Q: The target is a plasmid stabilization protein from unclassified Planctomycetota, possibly just one domain: MTFYKIVIKPGAERDLKGIDMAVLPRIAGAIDGLASNPRSTNTQKIKGSAEDYRLRVGSYRILYKIYEKEKVVDVFAIKHRREAYR

The starting binder is a nanobody: QVQLVESGGGSVQAGGSLRLSCAASGSAASANFMGWYRQAPGKQRELVAAIILGIVTNYADFVKGRFTISRDNAKNTVYLQMNSLKPEDTAVYYCKASRYYGAGGDKAYEYWGQGTQVTVSS

Computed backbone of the complex, before any changes:
Amino acid sequence: MTFYKIVIKPGAERDLKGIDMAVLPRIAGAIDGLASNPRSTNTQKIKGSAEDYRLRVGSYRILYKIYEKEKVVDVFAIKHRREAYR
Amino acid sequence: QVQLVESGGGSVQAGGSLRLSCAASGSAASANFMGWYRQAPGKQRELVAAIILGIVTNYADFVKGRFTISRDNAKNTVYLQMNSLKPEDTAVYYCKASRYYGAGGDKAYEYWGQGTQVTVSS
């Protein structure tokens, strides 16, 4: 079984501090779960990017990259669906 | 079995400080969310501060920089340093440790401590 190192970028750390505290436990569990399964059925590969992924947790989206060679999951943003507009 | 033991509560005058400790054992030591909650008489339990994934801290708005959460990973202990205490902070403080699994953030389990009383007199 392959485990990935979770890296949380400064932007995602800032996003976590602004998130509804009632949801934070679920978001933490979803991020932690990426270490053992970064490509679950609840994730979507983002069109136009080779390594960008999105995982839904309630009204929030966890945005991350998978660096397969390094075995790193790089969480770069956590956005409310209203703010995940791009 | 007891998974979380709080200590450090007590009585202080307004403006004083207290340091709460929460020692985690067994399954609670591997939690990916640890936090402090408080409950005043007749009120619902509310989150005060959390440490997420052992590295990211978050605070309720009412804390306003007065409290600091930290974790000693070697001792599996989480601390809450409480400064500039106000009578409104009077409550039973509970440590919580939880672990969520699954891609959708599905709930797995949670443990609560027995609580430690903090009383702040004017």
């Amino acid at each position: 079984m392959t485990f990935y190192k979770i890296v949380i970028k400064p932007g995602a750390e800032r996003d976590l501090k602004g998130i509804d505290m009632a949801v934070l436990p679920r978001i933490a569990g979803a991020i932690d779960g990426l270490a053992s399964n970064p490509r679950s059925t609840n994730t979507q590969k983002i069109k136009g990017s080779a390594e960008d992924y999105r995982l839904r947790v309630g009204s929030y989206r966890i945005l991350y990259k998978i660096y397969e060679k390094e075995k790193v999951v790089d969480v770069f943003a956590i956005k409310h669906r209203r703010e995940a507009y791009r | 079995q007891v998974q979380l033991v709080e200590s450090g509560g007590g009585s202080v005058q307004a403006g004083g400080s207290l340091r709460l400790s929460c020692a985690a054992s067994g399954s609670a030591a591997s939690a990916n969310f640890m936090g402090w909650y408080r409950q005043a008489p007749g009120k619902q339990r509310e989150l005060v501060a959390a440490i997420i994934l052992g590295i990211v801290t978050n605070y309720a708005d009412f804390v306003k920089g007065r409290f600091t959460i930290s974790r000693d990973n070697a001792k599996n202990t989480v601390y809450l340093q409480m400064n500039s205490l106000k009578p409104e902070d009077t409550a039973v403080y509970y440590c919580k440790a939880s672990r969520y699994y699954g891609a959708g953030g599905d709930k797995a389990y949670e443990y609560w401590g027995q609580g430690t009383q903090v009383t702040v007199s004017s």

How does it sit?

A: All structures and outcomes here are computed predictions, not measurements. Numbering each chain sequentially, the nanobody's CDR2 loop covers a largely hydrophobic patch including target Ile8, Leu16, Met21, Leu24, Ala28 and Ile31. Binder Phe33 and Tyr100 rest against target Pro25, while binder Asn32 and Arg99 engage target Asp32.

Q: Binder Phe33 touches target Pro25, Leu53 meets target Ile31, and Val56 meets target Glu13 and Leu16. What if we mutate phenylalanine 33 to arginine, leucine 53 to aspartate and valine 56 to serine?

A: Predicted binding is far weaker, with no reliable pose. Losing hydrophobic packing probably hurts, though no single mutation can be blamed.

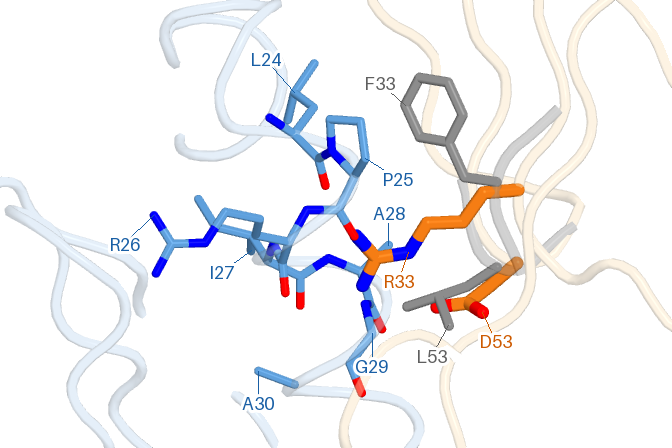
Leucine 53 to aspartate and phenylalanine 33 to arginine on the earlier pose, with old side chains gray, new ones orange and target Leu24 through Ala30 blue. Throughout, dashed lines are the polar contacts of just the one model drawn; the text goes by what most predictions agree on, which may be fewer bonds.

Q: Binder Phe33 and Tyr100 share target Pro25. What about phenylalanine 33 to tyrosine with tyrosine 100 to leucine?

A: The design underperforms in silico and cannot be placed confidently. Losing the ring at 100 may contribute.

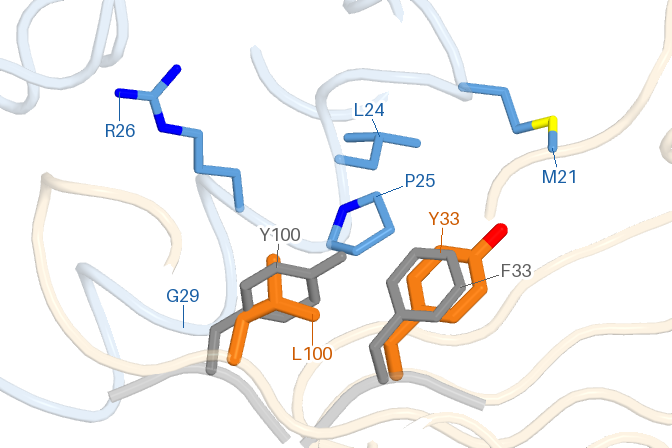
Tyrosine 100 to leucine and phenylalanine 33 to tyrosine near target Pro25.

Q: In CDR3, Tyr101 and Asp106 lack steady contacts, and Gly104 grazes target Arg26, Asn42 and Val57. How about tyrosine 101 to isoleucine, glycine 104 to tyrosine and aspartate 106 to tyrosine?

A: Predicted binding is stronger, so all three carry forward. Ile101 only brushes target Gly29, Tyr104 brushes target Arg26 and Asn42, and Tyr106 has no steady partner. However, binder Gly102 gains backbone hydrogen bonds with target Gly29 and Ala30, suggesting a better-seated loop.

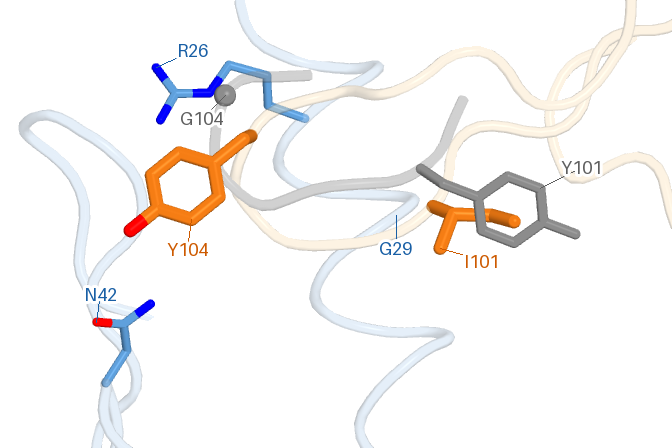
Glycine 104 to tyrosine and tyrosine 101 to isoleucine in the new pose, near target Arg26, Gly29 and Asn42.

Q: Alongside those Gly102 bonds, binder Leu53 contacts target Ala28 and Ile31, and Gly105 grazes target Arg26. What of leucine 53 to glycine, glycine 102 to serine and glycine 105 to alanine?

A: By the model, this is much less likely to bind than the best design so far. No dependable pose emerges, perhaps reflecting lost packing and a crowded loop.

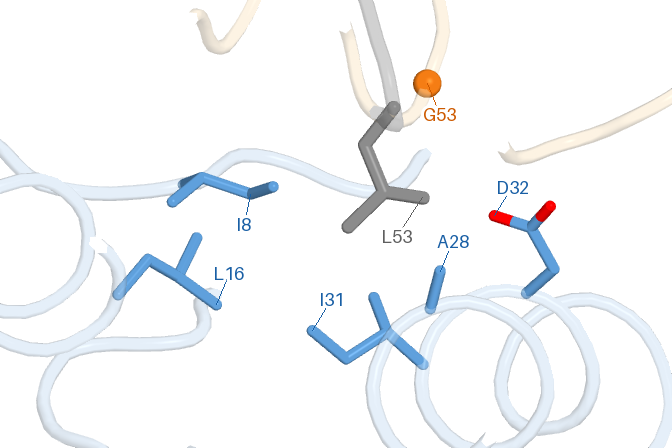
Leucine 53 to glycine near target Ala28 and Ile31.

Q: With Leu53 back on that patch and binder Tyr104 brushing target Arg26 and Asn42, what about leucine 53 to methionine and tyrosine 104 to asparagine?

A: Predicted binding is essentially unchanged, and neither is kept. Met53 adds target Leu16, Asn104 grazes target Arg26, and binder Asn32 loses its bond to target Asp32. Another long hydrophobic residue seems acceptable at 53.

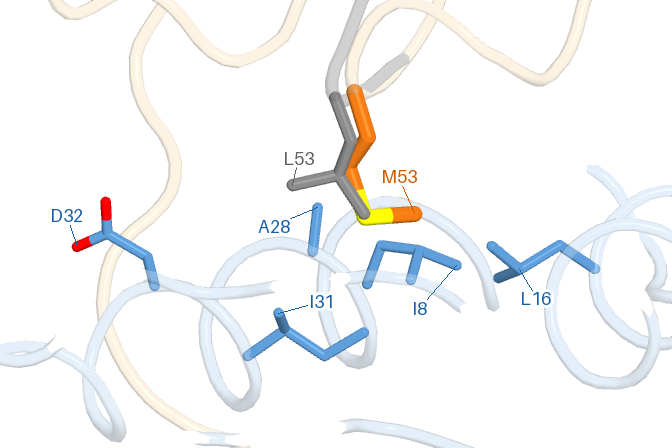
Leucine 53 to methionine near target Leu16, Ala28 and Ile31.

Q: Binder Arg99 forms a salt bridge with target Asp32, while Gly102 and Ala103 make backbone bonds to target Gly29, Ala30 and Arg26. What about arginine 99 to lysine, glycine 102 to isoleucine and alanine 103 to methionine?

A: Together they are predicted to destabilize the complex. Lys99 hardly reaches target Asp32, Ile102 leans on target Ala30 and Val57, and Met103 skims target Asn37, Ser40 and Asn42. The new packing apparently cannot replace the polar bonds.

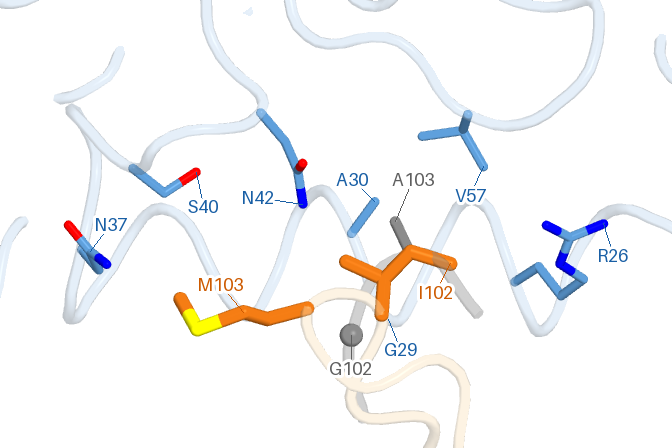
Glycine 102 to isoleucine and alanine 103 to methionine near target Ala30, Asn42 and Val57.

Q: And glycine 102 to alanine alone, where the backbone bonds to target Gly29 and Ala30?

A: It underperforms in silico. Those bonds give way to glancing contact, so even a methyl group may prevent the backbones from meeting.

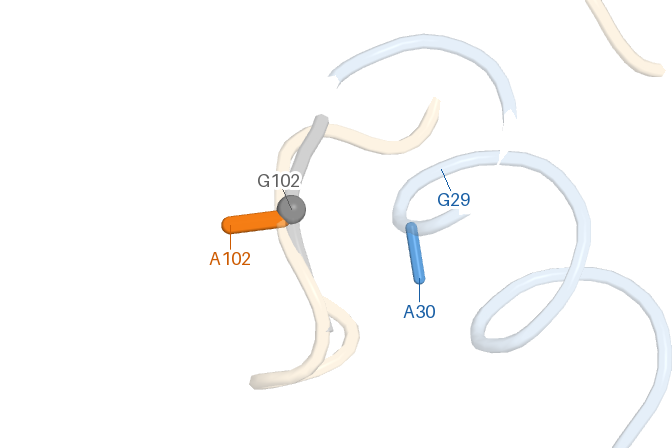
Glycine 102 to alanine beside target Gly29 and Ala30.

Q: Binder Val56 touches target Leu16 and Lys17, and Tyr100 covers target Pro25. What about valine 56 to isoleucine with tyrosine 100 to phenylalanine?

A: The design performs comparably in silico and is set aside. Ile56 contacts target Glu13 and Leu16, and Phe100 still covers target Pro25, suggesting the hydroxyl is dispensable.

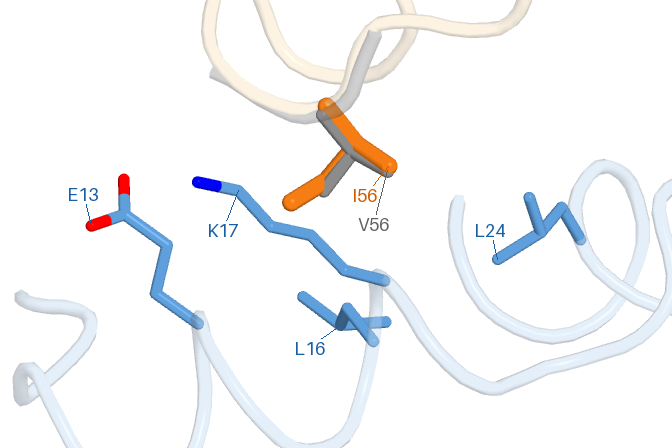
Valine 56 to isoleucine near target Glu13, Leu16 and Lys17.

Q: Binder Ile52 lies against target Met21 and Leu24. What does isoleucine 52 to tyrosine do?

A: It is predicted to stabilize the complex greatly, and is kept. Tyr52 retains both contacts and adds target Pro25, its broad ring probably covering this nonpolar surface better. Binder Leu53 and Ile55 gain target Leu16, though Leu53 leaves target Ile31. Binder Asn32 trades target Asp32 for Ala28.

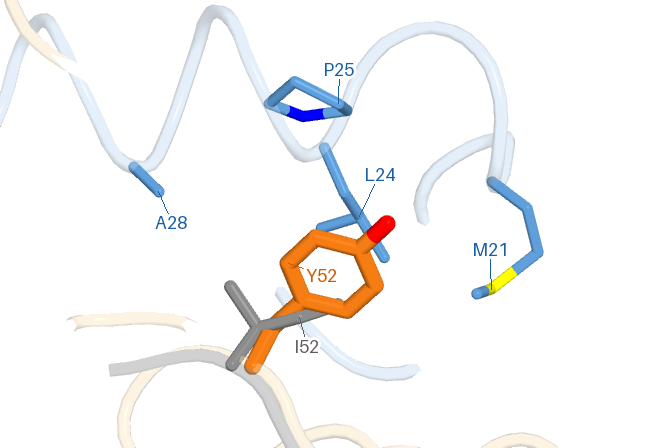
Isoleucine 52 to tyrosine near target Met21, Leu24 and Pro25.

Q: What about arginine 99 to tyrosine, at the salt bridge with target Asp32?

A: Predicted binding is much weaker. Tyr99 scarcely touches the aspartate, and the lost charge pairing is the likely cause.

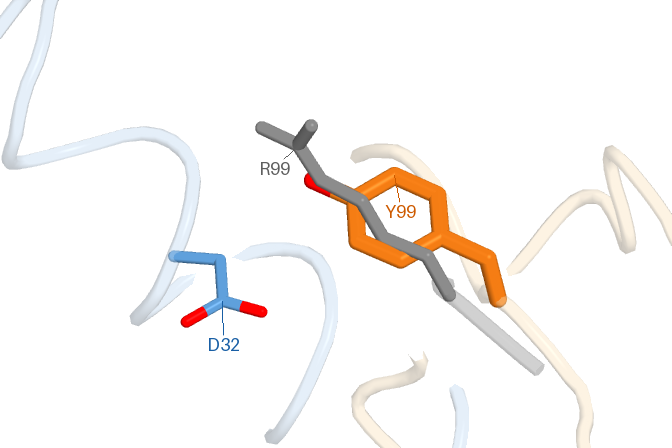
Arginine 99 to tyrosine beside target Asp32.

Q: And tyrosine 100 to arginine, where the ring rests on target Pro25?

A: This underperforms badly in silico, without a trustworthy pose. A flexible, charged chain probably suits proline's nonpolar ring poorly.

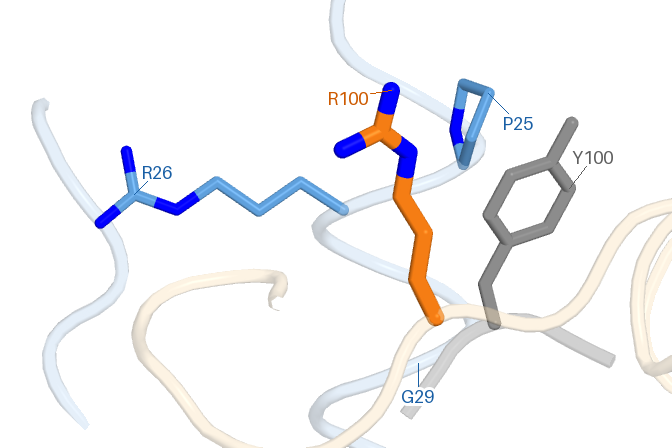
Tyrosine 100 to arginine near target Pro25 and Arg26.

Q: How does tyrosine 100 to methionine fare at that same contact?

A: By the model, it is far less likely to bind. Met100 still touches target Pro25, but binder Asn32, Tyr52 and Leu53 each lose some packing. An aromatic ring may help position the wider interface.

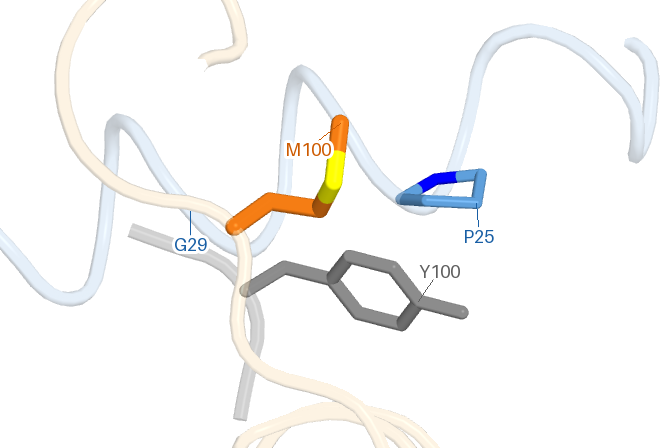
Tyrosine 100 to methionine near target Pro25 and Gly29.

Q: Binder Asn32 sits against target Ala28 and hydrogen-bonds to its backbone. What about asparagine 32 to serine?

A: That is predicted to destabilize the complex severely, leaving the pose uncertain. Serine may be too small to supply both bond and packing.

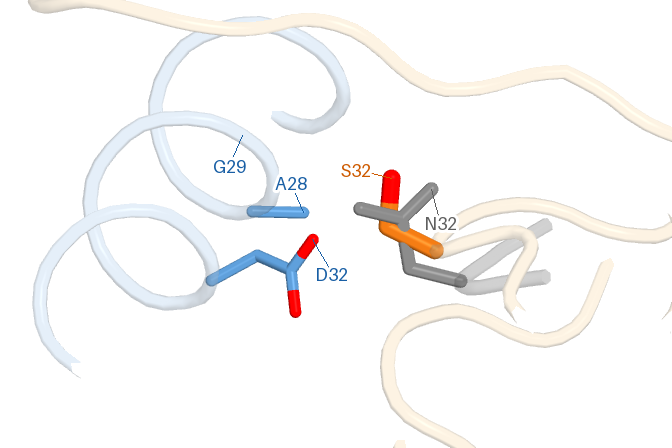
Asparagine 32 to serine near target Ala28 and Asp32.

Q: Binder Gly105 only skims target Pro25 and Arg26. What about glycine 105 to aspartate?

A: Predicted binding is far weaker. Asp105 finds no steady partner, and packing on target Ala28 and Leu16 diminishes. Its own contacts don't explain this, though the loop may need glycine's flexibility.

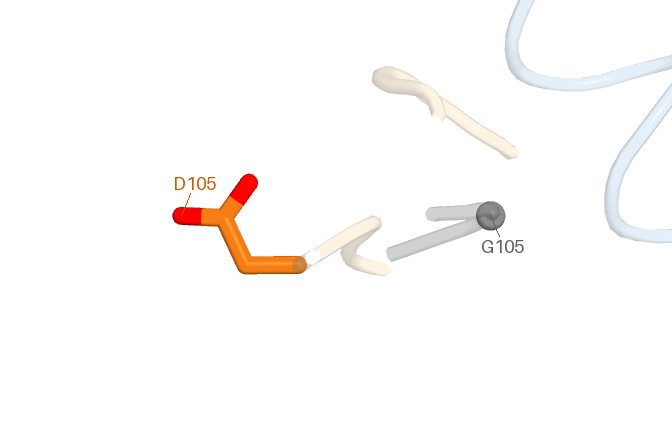
Glycine 105 to aspartate, with the old binder laid onto the new pose.

Q: Binder Asn58 touches target Met21, and Gly102 bonds to target Gly29 and Ala30. What of asparagine 58 to tyrosine with glycine 102 to leucine?

A: The pair underperforms heavily in silico, with no convincing pose. Crowding at 102 would fit the alanine result, but Tyr58's effect cannot be separated.

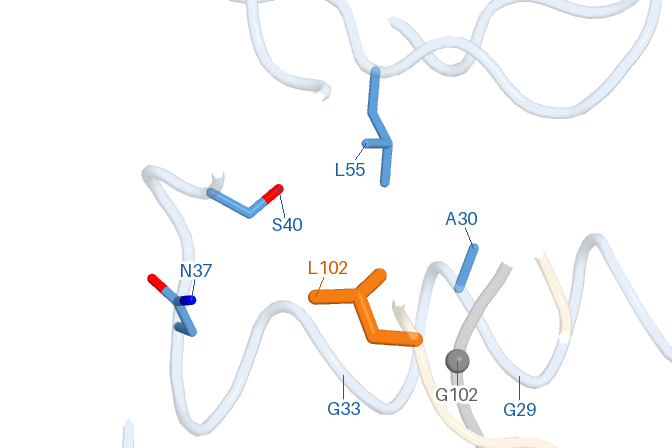
Glycine 102 to leucine near target Gly29 and Ala30.

Q: Binder Phe33 now lacks steady contact, and Ala103 makes a backbone bond to target Arg26. What about phenylalanine 33 to lysine with alanine 103 to threonine?

A: This outperforms the best design so far in silico, and both carry forward. Thr103 keeps the bond and adds packing on target Ala30, Lys33 has no steady partner, and binder Val56 gains target Lys17. The extra packing may help, but neither mutation is tested alone.

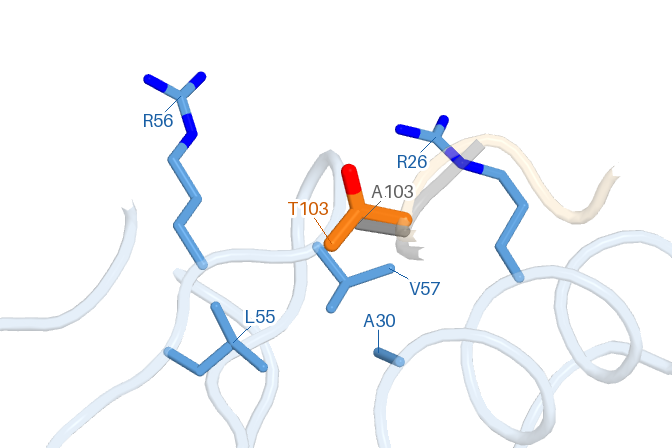
Alanine 103 to threonine near target Arg26 and Ala30.

Q: Binder Asn32 holds target Ala28, Leu53 meets target Leu16 and Ala28, and Gly102 retains its backbone bonds. What about asparagine 32 to threonine, leucine 53 to valine and glycine 102 to proline?

A: Predicted binding is much weaker, and the pose shifts. Thr32 and Val53 preserve the old contacts, and Thr32 adds more. Pro102 touches target Gly29 and Gly33, but the backbone bonds at binder 102 and 103 vanish, as does Tyr100's contact with target Pro25. Proline's rigidity and missing amide hydrogen may contribute.

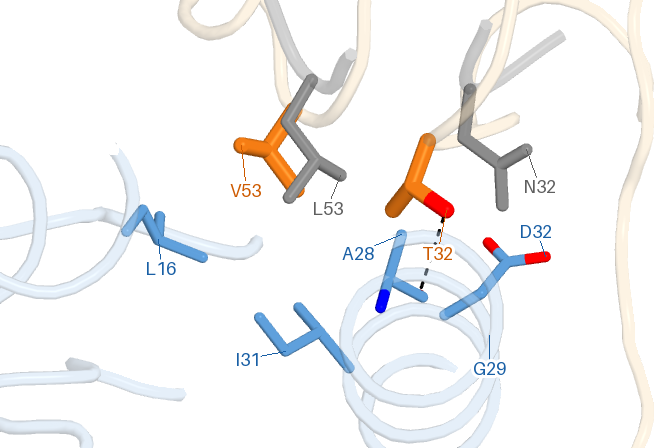
Asparagine 32 to threonine and leucine 53 to valine near target Leu16, Ala28 and Ile31.

Q: And asparagine 32 to tyrosine alone, at that bond to target Ala28?

A: The model makes it less likely to bind. Tyr32 lies against target Ala28, Gly29 and Asp32 without the hydrogen bond. The pose shifts, probably to accommodate the ring, and binder Tyr100 leaves target Pro25 while Gly102 loses its bond to target Gly29.

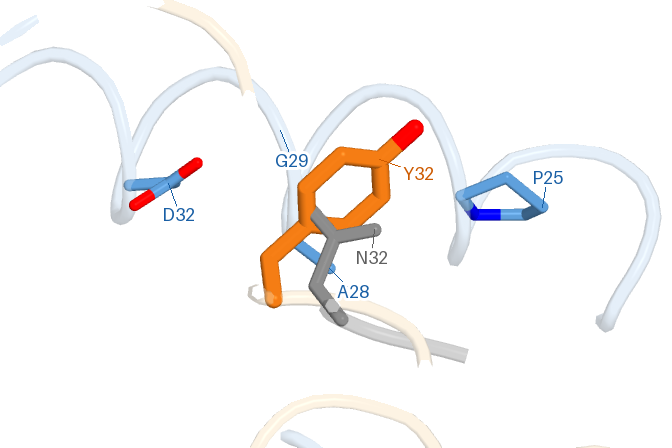
Asparagine 32 to tyrosine near target Ala28, Gly29 and Asp32.

Q: Which design is best overall?

A: It combines phenylalanine 33 to lysine, isoleucine 52 to tyrosine, tyrosine 101 to isoleucine, alanine 103 to threonine, glycine 104 to tyrosine and aspartate 106 to tyrosine. Its interface is confidently modelled, and predicted binding is far stronger than at the start.

Its sequence is: QVQLVESGGGSVQAGGSLRLSCAASGSAASANKMGWYRQAPGKQRELVAAIYLGIVTNYADFVKGRFTISRDNAKNTVYLQMNSLKPEDTAVYYCKASRYIGTYGYKAYEYWGQGTQVTVSS

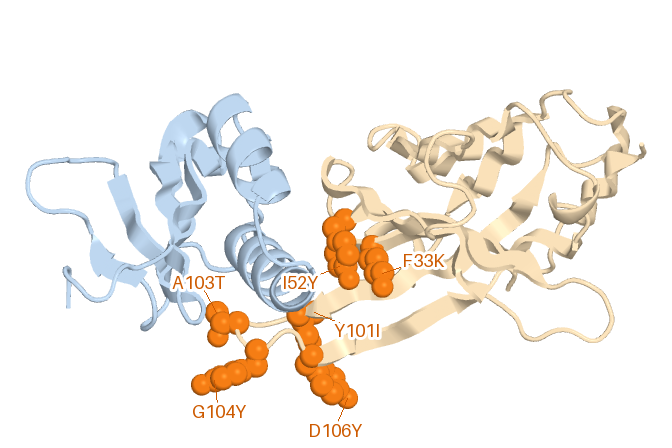
The final complex, with the target pale blue, the binder pale orange and mutated side chains as orange spheres.

Q: What does this target want from a binder?

A: The predictions favor broad nonpolar coverage: binder Tyr52 over target Met21, Leu24 and Pro25, an aromatic ring at binder 100 against that proline, and hydrophobic side chains at binder 53, 55 and 56 around target Leu16. They also favor precise polar anchors: binder Arg99 paired with target Asp32, Asn32 bonded to target Ala28, and backbone bonds from Gly102 and Thr103 to target Gly29, Ala30 and Arg26. They argue against adding a side chain at binder 102, placing aspartate at 105, removing the ring at 100 or the salt bridge at 99, and shrinking or enlarging Asn32.